Antibody Fv mutations against an integration host factor-like protein

The target is an integration host factor-like helix-two turn-helix domain-containing protein from Micrococcales, possibly just one domain of it.

Target sequence: MSLPALTAEQRQDAARAAVEARLRRAEVKQAVSEGRMSIGEVLAVARTDEAVAKLRVTTLLECLPGIGPVRAGRLVDELGIAPSRRLRGLGVHQSERLARRCAEGVR

Starting Fv, with heavy (HC) and light (LC) chains each numbered sequentially: VH: EVKLVESGGGLVQPGGSLTLSCATSGFDFSGSWMYWVRQTPEKRLEWVAYIFSFIPLAYYSDAVKGRFTISRDNAKNTLFLQMSRLKSEDTAVYYCAREKFLALDYWGQGTSVTVSS VL: DVVMTQTPLSLPVSLGDQASISCRSSQSLVLWNGDSLLHWYLQKPGQSPKLLIYKASNRASGVPDRFSGSGSGTDFTLKISRVEAEDLGVYFCSQNLSFHQVTFGGGTKLEIK

Folding the sequences together gives this model.
């Protein structure tokens, strides 16, 4: 069974939602890079925010000052997190370990 | 031209409540991080709160945490400060301000709040 | 908490003098990229504060070049090369490096001798 074609209004609503999702993710990344949000705060927001929940763990870690792709990769390996894992895919214990590890300094 | 206009100040008794508004125009309010800052009668500047633009996250100074709520209506380009359980120490001129470059580049003219019995 | 200390509290000058105002923080204000998140505001009599200098040394739009900011880390200076009457008022420094705290200096009143 195929899905019905989207109406013009439905296409406009989807486009607006996609823009809003990108803006929410950009705001989180900016806040982390400026030290305004901790990783723990991002994980808390991700529990209820689908746009934030879709961020990759490595993308978020790369927002931390001084953390490039190599260090982000090392961190997720250290924590047993797959490189492609998104925030919504983290278990409770992985989330707690990630937040705690980042609070202790990752440089 | 960037404009920020605070309103809603007045005289209130201790323990009372008051809601301040900041009407904005001339910039992208919905994409801006916004602040409340107050100036005491002794002329000291004290940060009160700030709020993110898209995510529902806000921060408060210790002096007001649990008593004040910052909020925004992006559709109406308006910032709010809901104040409750007011104390004499909350007497001040309250400014809203826009952040740019991590600095507060535009401030409103302020609205006066006096908490007195 | 980051404590911001300004000196002097009052700075009497004659018009045309050079003026210098100090701001010290209890901890470094240097972001990872080298920027110092220290800002200067002027509050003229009867007005709200206005931004003069952001990130230690950058003049805000419309600010005359007689104003300059310098310093890094914990010690910062605002200089006015030739004071004019419109420069009178109270100068505040501030920081907002901490993600849950914004603090201001106590102010320096620039006034005529």
């Amino acid at each position: 069974m195929s899905l019905p074609a989207l109406t013009a209004e439905q296409r406009q609503d989807a486009a607006r939602a996609a823009v809003e999702a990108r803006l929410r993710r950009a705001e989180v990344k900016q806040a982390v890079s400026e030290g305004r949000m901790s990783i723990g705060e991002v994980l808390a927001v991700a529990r209820t925010d689908e746009a934030v929940a879709k961020l990759r763990v490595t993308t978020l870690l790369e927002c931390l000052p001084g953390i490039g792709p190599v260090r982000a990769g090392r961190l997720v390996d250290e924590l047993g997190i797959a490189p492609s894992r998104r925030l919504r895919g983290l278990g409770v214990h992985q989330s707690e370990r990630l937040a705690r590890r980042c609070a202790e300094g990752v440089r | 031209e960037v404009k920020l206009v605070e309103s809603g100040g007045g005289l209130v008794q201790p323990g009372g409540s008051l809601t301040l508004s900041c009407a904005t125009s001339g910039f992208d309010f919905s994409g801006s991080w916004m602040y409340w800052v107050r100036q005491t009668p002794e002329k000291r500047l004290e940060w009160v709160a700030y709020i993110f633009s898209f995510i529902p996250l806000a921060y408060y100074s210790d002096a007001v945490k649990g008593r004040f709520t910052i909020s925004r209506d992006n559709a109406k380009n308006t910032l709010f400060l809901q104040m409750s359980r007011l104390k004499s120490e909350d007497t001040a001129v309250y400014y809203c301000a826009r952040e740019k470059f991590l600095a507060l580049d535009y401030w409103g003219q302020g609205t006066s709040v006096t908490v007195s019995s | 908490d980051v404590v911001m200390t300004q000196t002097p509290l009052s700075l009497p000058v004659s018009l045309g003098d050079q003026a210098s105002i100090s701001c010290r923080s209890s901890q470094s204000l240097v972001l990872w990229n080298g920027d110092s998140l220290l800002h200067w505001y002027l509050q003229k009599p009867g007005q709200s504060p206005k931004l003069l200098i952001y990130k230690a040394s950058n003049r805000a739009s419309g600010v005359p070049d007689r104003f300059s900011g310098s310093g890094s880390g914990t010690d910062f200076t605002l200089k006015i090369s030739r004071v004019e009457a419109e420069d009178l008022g109270v100068y505040f420094c501030s920081q907002n490096l901490s993600f849950h705290q914004v603090t201001f200096g106590g102010g320096t009143k620039l006034e005529i001798k």

Every structure and effect described here is a computational prediction, and none has been confirmed by experiment.

1. With HC S53Y in CDR-H2, predicted affinity decreases. The mutation replaces a small polar side chain with a bulky aromatic one, but neither version settles into a reliable position on the target, so contacts cannot explain the difference. The starting design remains the baseline.

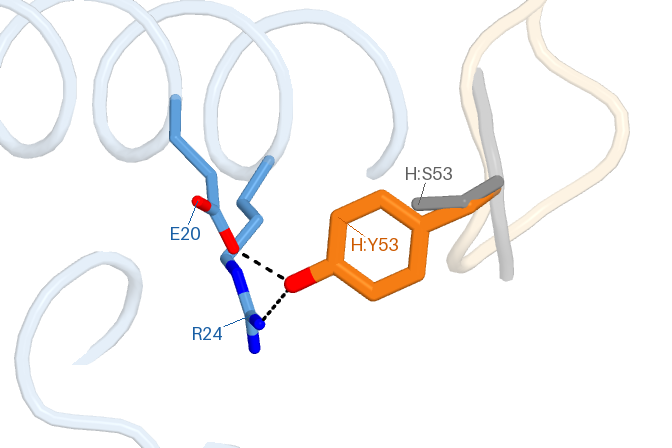
HC S53Y near target E20 and R24, with the old binder laid onto the new pose, the old side chain in gray, the new one in orange and target residues in blue. These views use one predicted model apiece and draw its polar contacts as dashes; the text follows the consensus of the predictions, so the two can differ.

2. HC W33S in CDR-H1 and LC W32F in CDR-L1 together come out behind in the prediction. Both remove a tryptophan, reducing the aromatic surface the loops can offer. The placement is still uncertain, so no particular contact can be blamed, and both tryptophans stay.

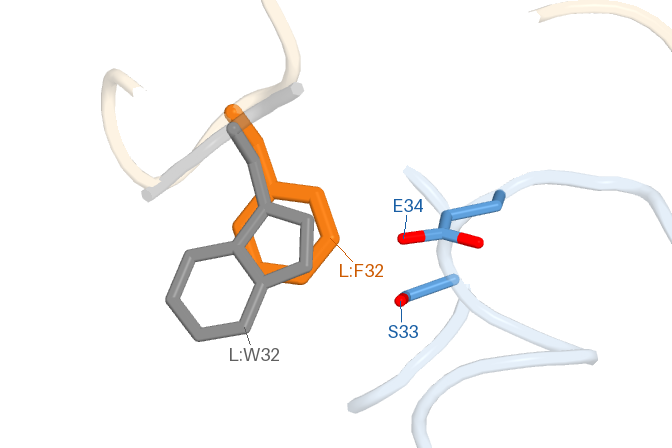
LC W32F near target S33 and E34, with the old binder laid onto the new pose.

3. Pair HC Y59G in CDR-H2 with HC L102I in CDR-H3, and the modelled interface deteriorates. The first deletes an entire aromatic side chain, while the second only moves a branch point. Without a dependable model of the complex, the cause is open. Neither mutation is kept.

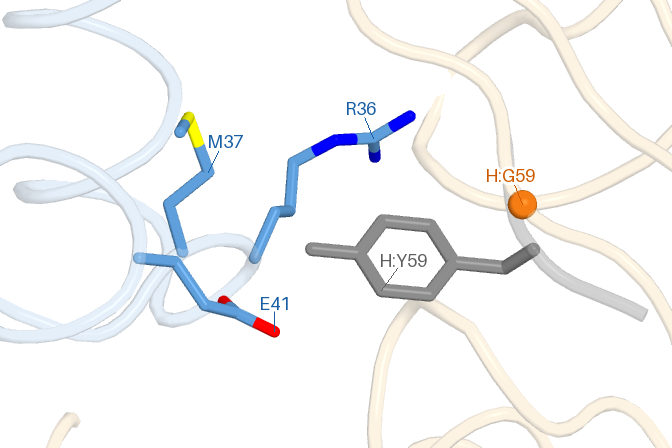
HC Y59G with target R36, M37 and E41.

4. For LC F99G plus LC H100K, both in CDR-L3, predicted affinity increases. The Fv now has a well-defined placement, in which LC K100 forms a salt bridge with target E41 and LC G99 just grazes target R36. Lysine offers a more dependable positive charge and a longer reach than histidine, which suits an acidic partner. Removing the phenylalanine may also make room, though the two effects cannot be separated. This pair becomes the baseline.

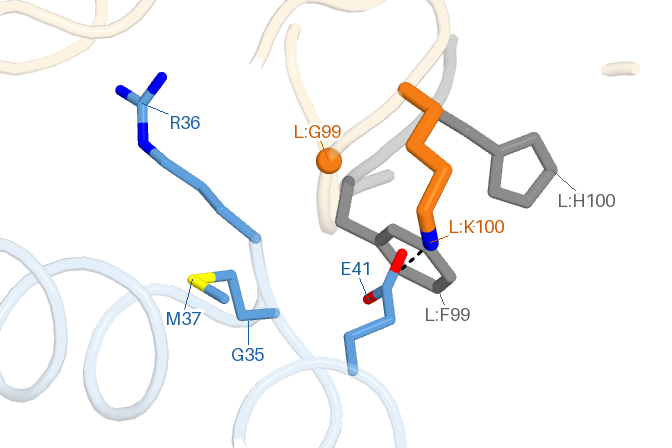
LC F99G and LC H100K with target G35, R36, M37 and E41.

5. HC L102R comes out far ahead in the prediction. The leucine simply rests against target E34, whereas the arginine hydrogen-bonds to that residue's backbone and lies along target R36. This puts two positive charges close together, but arginines can stack, and the nearby glutamate probably eases the repulsion. Elsewhere, LC G99 and LC K100 gain hydrogen bonds to target R36, and HC L57 reaches target V45, suggesting that the whole Fv seats better. This single mutation joins the baseline.

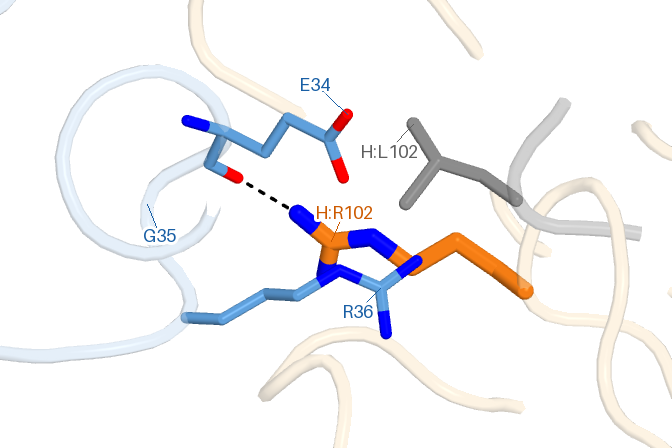
HC L102R with target E34, G35 and R36.

6. The modelled interface improves with HC S53G and HC F54R in CDR-H2. HC G53 gives up the serine's side-chain hydrogen bond to target E27 but keeps the backbone one. HC R54 retains the phenylalanine's contact with target L23 and R24 and its backbone bond to E27, and adds a salt bridge with target E20 and a backbone bond to R24. Arginine plausibly suits this helix because its stem can lie on the surface while its tip reaches an acid.

Other contacts shift too: HC Y35 and HC Y59 gain hydrogen bonds to target R36 while LC G99 loses its own, HC W33 moves from target Q30 to A31, and HC L57 leaves target V45. Both mutations are carried forward, with the credit shared.

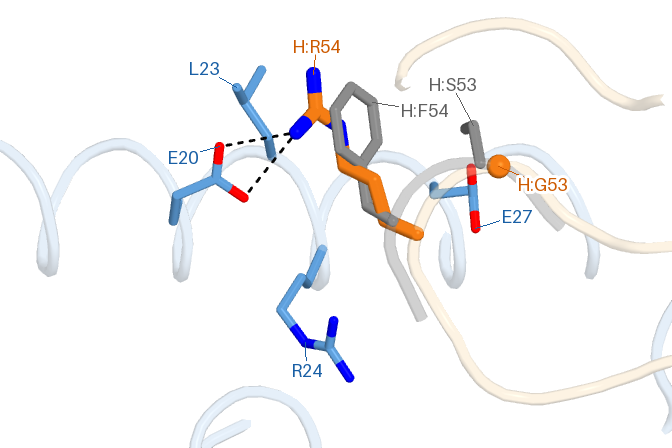
HC F54R and HC S53G with target E20, L23, R24 and E27.

7. LC W32Y leaves predicted affinity essentially unchanged. Like tryptophan, tyrosine hydrogen-bonds to the backbone of target S33 and leans on target P65, and it adds some contact with S33. Either aromatic with a hydrogen-bond donor seems able to do this job. The baseline keeps LC W32.

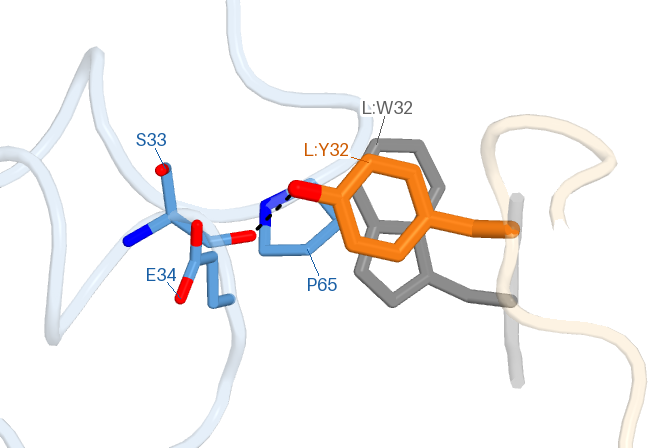
LC W32Y with target S33, E34 and P65.

8. With HC P56N and HC L57F in CDR-H2, predicted affinity increases. The proline only skims target R24, V45 and D49, and the asparagine makes no consistent contact. At HC 57, the leucine touches only target M37, while phenylalanine spreads across M37, E41 and V45. Broader coverage of this partly hydrophobic patch is a likely explanation, although removing proline could also relax the loop. Both enter the baseline.

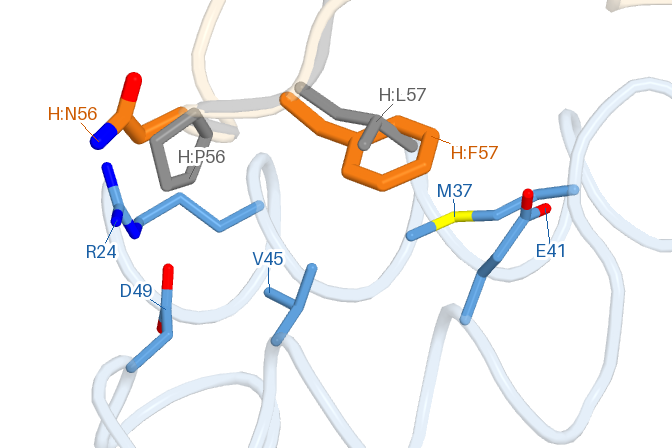
HC L57F and HC P56N with target R24, M37, E41, V45 and D49.

9. HC Y50H combined with HC G53D, both in CDR-H2, falls far behind in the prediction. The histidine loses the tyrosine's marginal contact with target R36. HC D53 keeps the backbone bond to target E27 but presses a negative charge against that glutamate, which is the more obvious suspect. HC W33 also loses its close fit against E27 and HC R54 its backbone bond to target R24. A bond gained between HC R102 and the target E34 backbone does not compensate, and the baseline stands.

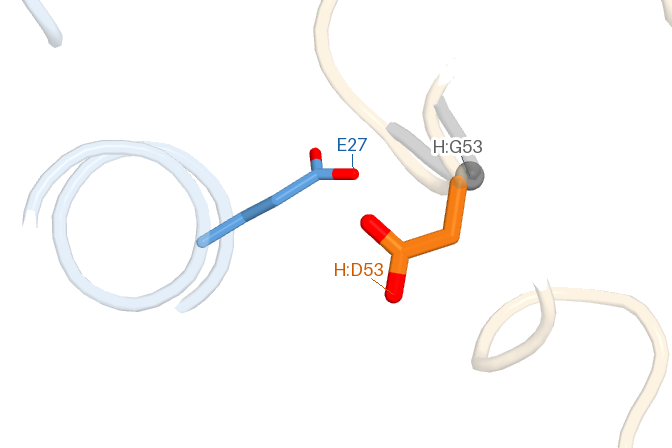
HC G53D with target E27.

10. When HC G53A is paired with HC F57M, the modelled interface deteriorates. Alanine preserves the backbone bond to target E27, and methionine still reaches target M37, E41 and V45, so the direct contacts say little. The neighbors do rearrange: HC W33 slides from target A31 to Q30, HC Y35 loses its hydrogen bond to target R36, and LC W32 loses its bond to target S33, while HC R102 and LC G99 gain backbone-mediated bonds. An added methyl group or the loss of a rigid ring could shift the fit. Both are dropped.

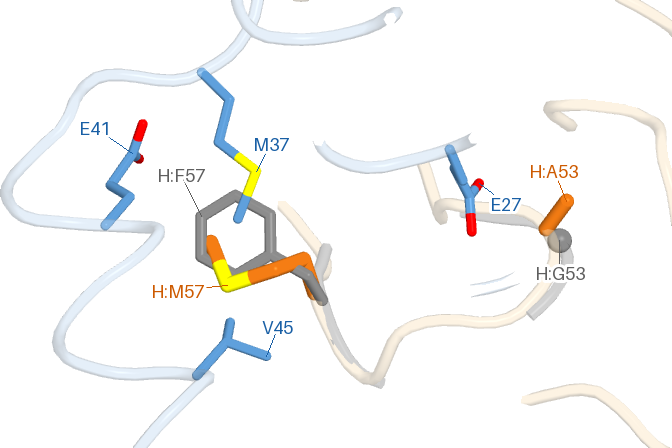
HC F57M and HC G53A with target E27, M37, E41 and V45.

11. Predicted affinity decreases sharply with HC G53N and HC I55T in CDR-H2. Both positions keep their backbone bonds to target E27, and the threonine even adds a side-chain bond to it. However, isoleucine covers target R24 and V28, while threonine reaches only R24. The extra polar bond may be a poor trade for hydrophobic contact with the valine, and asparagine may strain a loop that suits glycine. The baseline is unchanged.

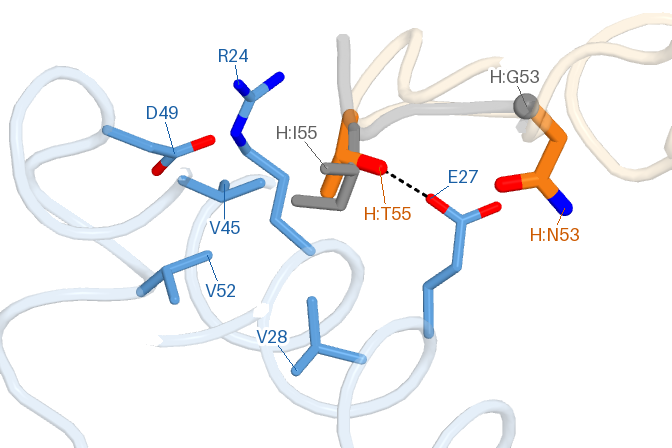
HC I55T and HC G53N with target R24, E27, V28, V45, D49 and V52.

12. Under HC F57M together with HC E99S in CDR-H3, the modelled interface deteriorates badly. Methionine again touches the same target residues as phenylalanine, while serine reduces the salt bridge with target R36 to a plain hydrogen bond. HC Y35 and HC Y59 lose their bonds to R36, and LC W32 its bond to target S33, despite new bonds from HC Y50 and HC R102. The drop exceeds that in trial 10, which shares HC F57M. That hints that the negative charge at HC 99 matters, though it is not tested alone. Neither mutation is retained.

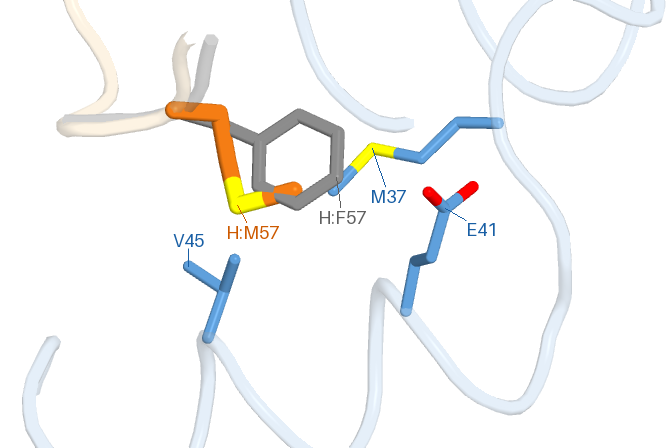
HC F57M with target M37, E41 and V45.

13. HC Y35F in CDR-H1 plus HC R54H comes out about level in the prediction. Without its hydroxyl, HC F35 cannot hydrogen-bond to target R36 and only brushes it. HC H54 loses the salt bridge with target E20 and the backbone bond to target R24, but lies against target L23, R24 and E27 and keeps the backbone bond to E27. The lost bonds therefore look dispensable, unless the ring's contacts make up for them. This also cautions against crediting trial 6 to the salt bridge alone. The baseline stays.

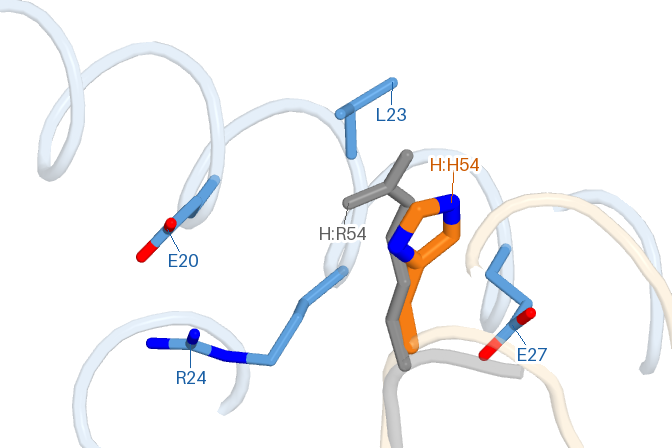
HC R54H with target E20, L23, R24 and E27.

14. With HC R54H and HC F57I, predicted affinity decreases. The histidine makes the same contacts as in trial 13, while the isoleucine holds only target V45 and gives up M37 and E41. Since HC R54H is tolerated in that earlier pairing, the reduced coverage at HC 57 is the likelier cause. The pair is discarded.

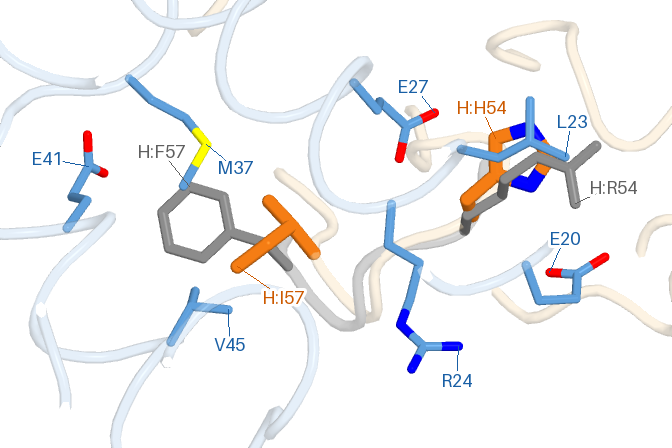
HC R54H and HC F57I with target E20, L23, R24, E27, M37, E41 and V45.

15. On its own, HC F57Y comes out behind in the prediction. Tyrosine keeps the contacts with target M37, E41 and V45 and adds a hydrogen bond to E41. HC Y50 gains a bond to target R36, but HC R54 loses its backbone bond to target R24 and LC W32 its bond to target S33. Accommodating the hydroxyl may nudge the Fv out of position or cost more in lost hydration than the new bond repays. HC F57 remains.

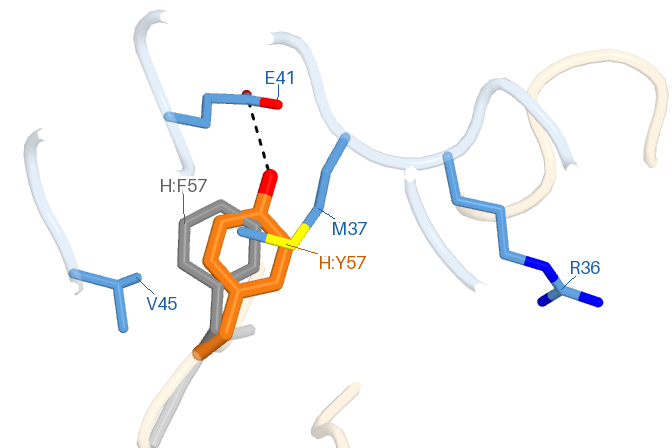
HC F57Y with target R36, M37, E41 and V45.

16. HC R54K with HC I55G makes predicted affinity decrease steeply. The complex can no longer be modelled reliably, so there are no new contacts to compare. Lysine preserves the charge, but glycine removes the side chain that covers target R24 and V28 and probably loosens the loop that bonds to target E27. Along with trial 11, this points toward HC I55 as important, although both trials change another residue as well. The baseline holds.

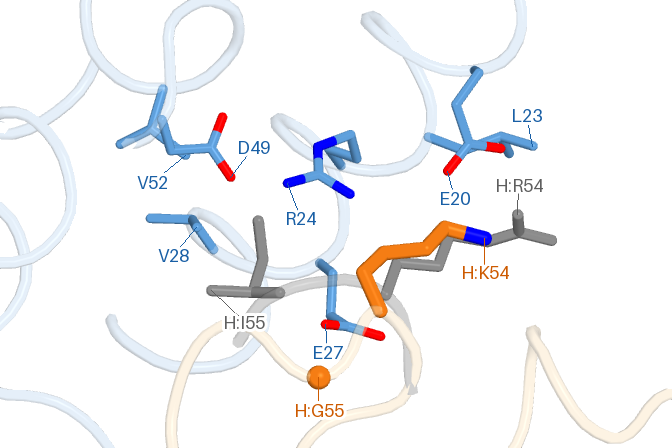
HC R54K and HC I55G with target E20, L23, R24, E27, V28, D49 and V52, with the variant laid onto the earlier design's pose.

17. The modelled interface deteriorates with HC W33Q and LC W32I. Glutamine preserves the hydrogen bond to target E27 but not the tryptophan's broad contact with target E27, A31 and R36. Isoleucine loses both the bond to target S33 and the contact with target P65. The LC K100 salt bridge and the contacts of HC Y35 and HC R102 with target R36 also disappear, while HC Y50, HC R102 and LC G99 gain hydrogen bonds. The large rings appear to provide a fit that these smaller side chains cannot, and both tryptophans are kept.

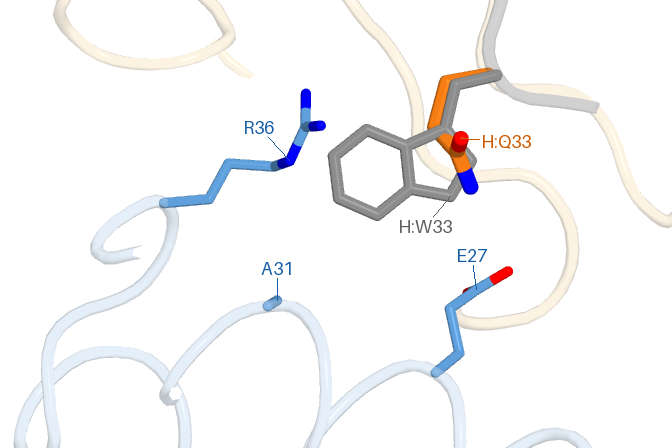
HC W33Q with target E27, A31 and R36.

The best design overall is the baseline from trial 8, which carries HC S53G, F54R, P56N, L57F and L102R, plus LC F99G and H100K. It comes out far ahead of the start in the prediction and has a confidently modelled interface.

Final sequence: VH: EVKLVESGGGLVQPGGSLTLSCATSGFDFSGSWMYWVRQTPEKRLEWVAYIFGRINFAYYSDAVKGRFTISRDNAKNTLFLQMSRLKSEDTAVYYCAREKFRALDYWGQGTSVTVSS VL: DVVMTQTPLSLPVSLGDQASISCRSSQSLVLWNGDSLLHWYLQKPGQSPKLLIYKASNRASGVPDRFSGSGSGTDFTLKISRVEAEDLGVYFCSQNLSGKQVTFGGGTKLEIK

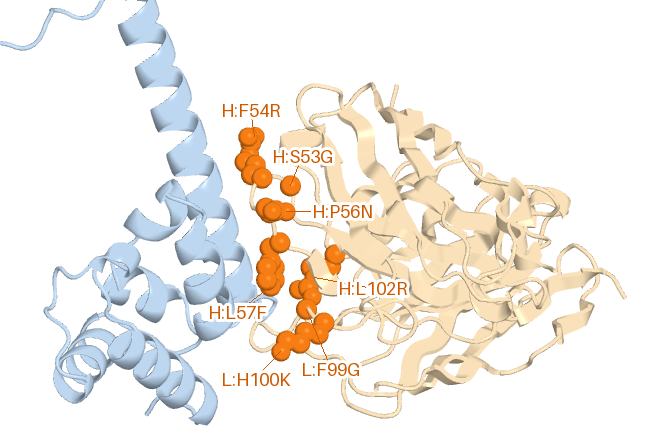
The whole final complex, with the target in pale blue, the binder in pale orange and side chains that differ from the start as orange spheres.

The predictions favor a binder that grips the target helix around E27 and surrounds the loop at R36. On the helix, the backbone of HC 53 to 55 hydrogen-bonds to target E27, with glycine at HC 53 and a hydrophobic isoleucine at HC 55 covering target R24 and V28. HC W33 and HC F52 supply aromatic surface over target E27 and A31. HC 54 is more forgiving, with arginine reaching target E20 and histidine apparently tolerated.

Around the loop, the favored charges are HC E99 opposite target R36, LC K100 opposite target E41, and HC R102, which in the final model forms a salt bridge with target E34. HC Y59 bonds to the target R36 backbone and to E41. Phenylalanine at HC 57 does best over target M37, E41 and V45, and LC 32 takes tryptophan or tyrosine against target S33 and P65.

The models argue against an acid beside target E27, side chains at HC 53, a smaller residue at HC 55, loss of the HC 99 charge, and shrinking both tryptophans, though all of that evidence comes from paired mutations. They also disfavor tyrosine at HC 57, where an extra hydrogen bond comes with a poorer predicted interface.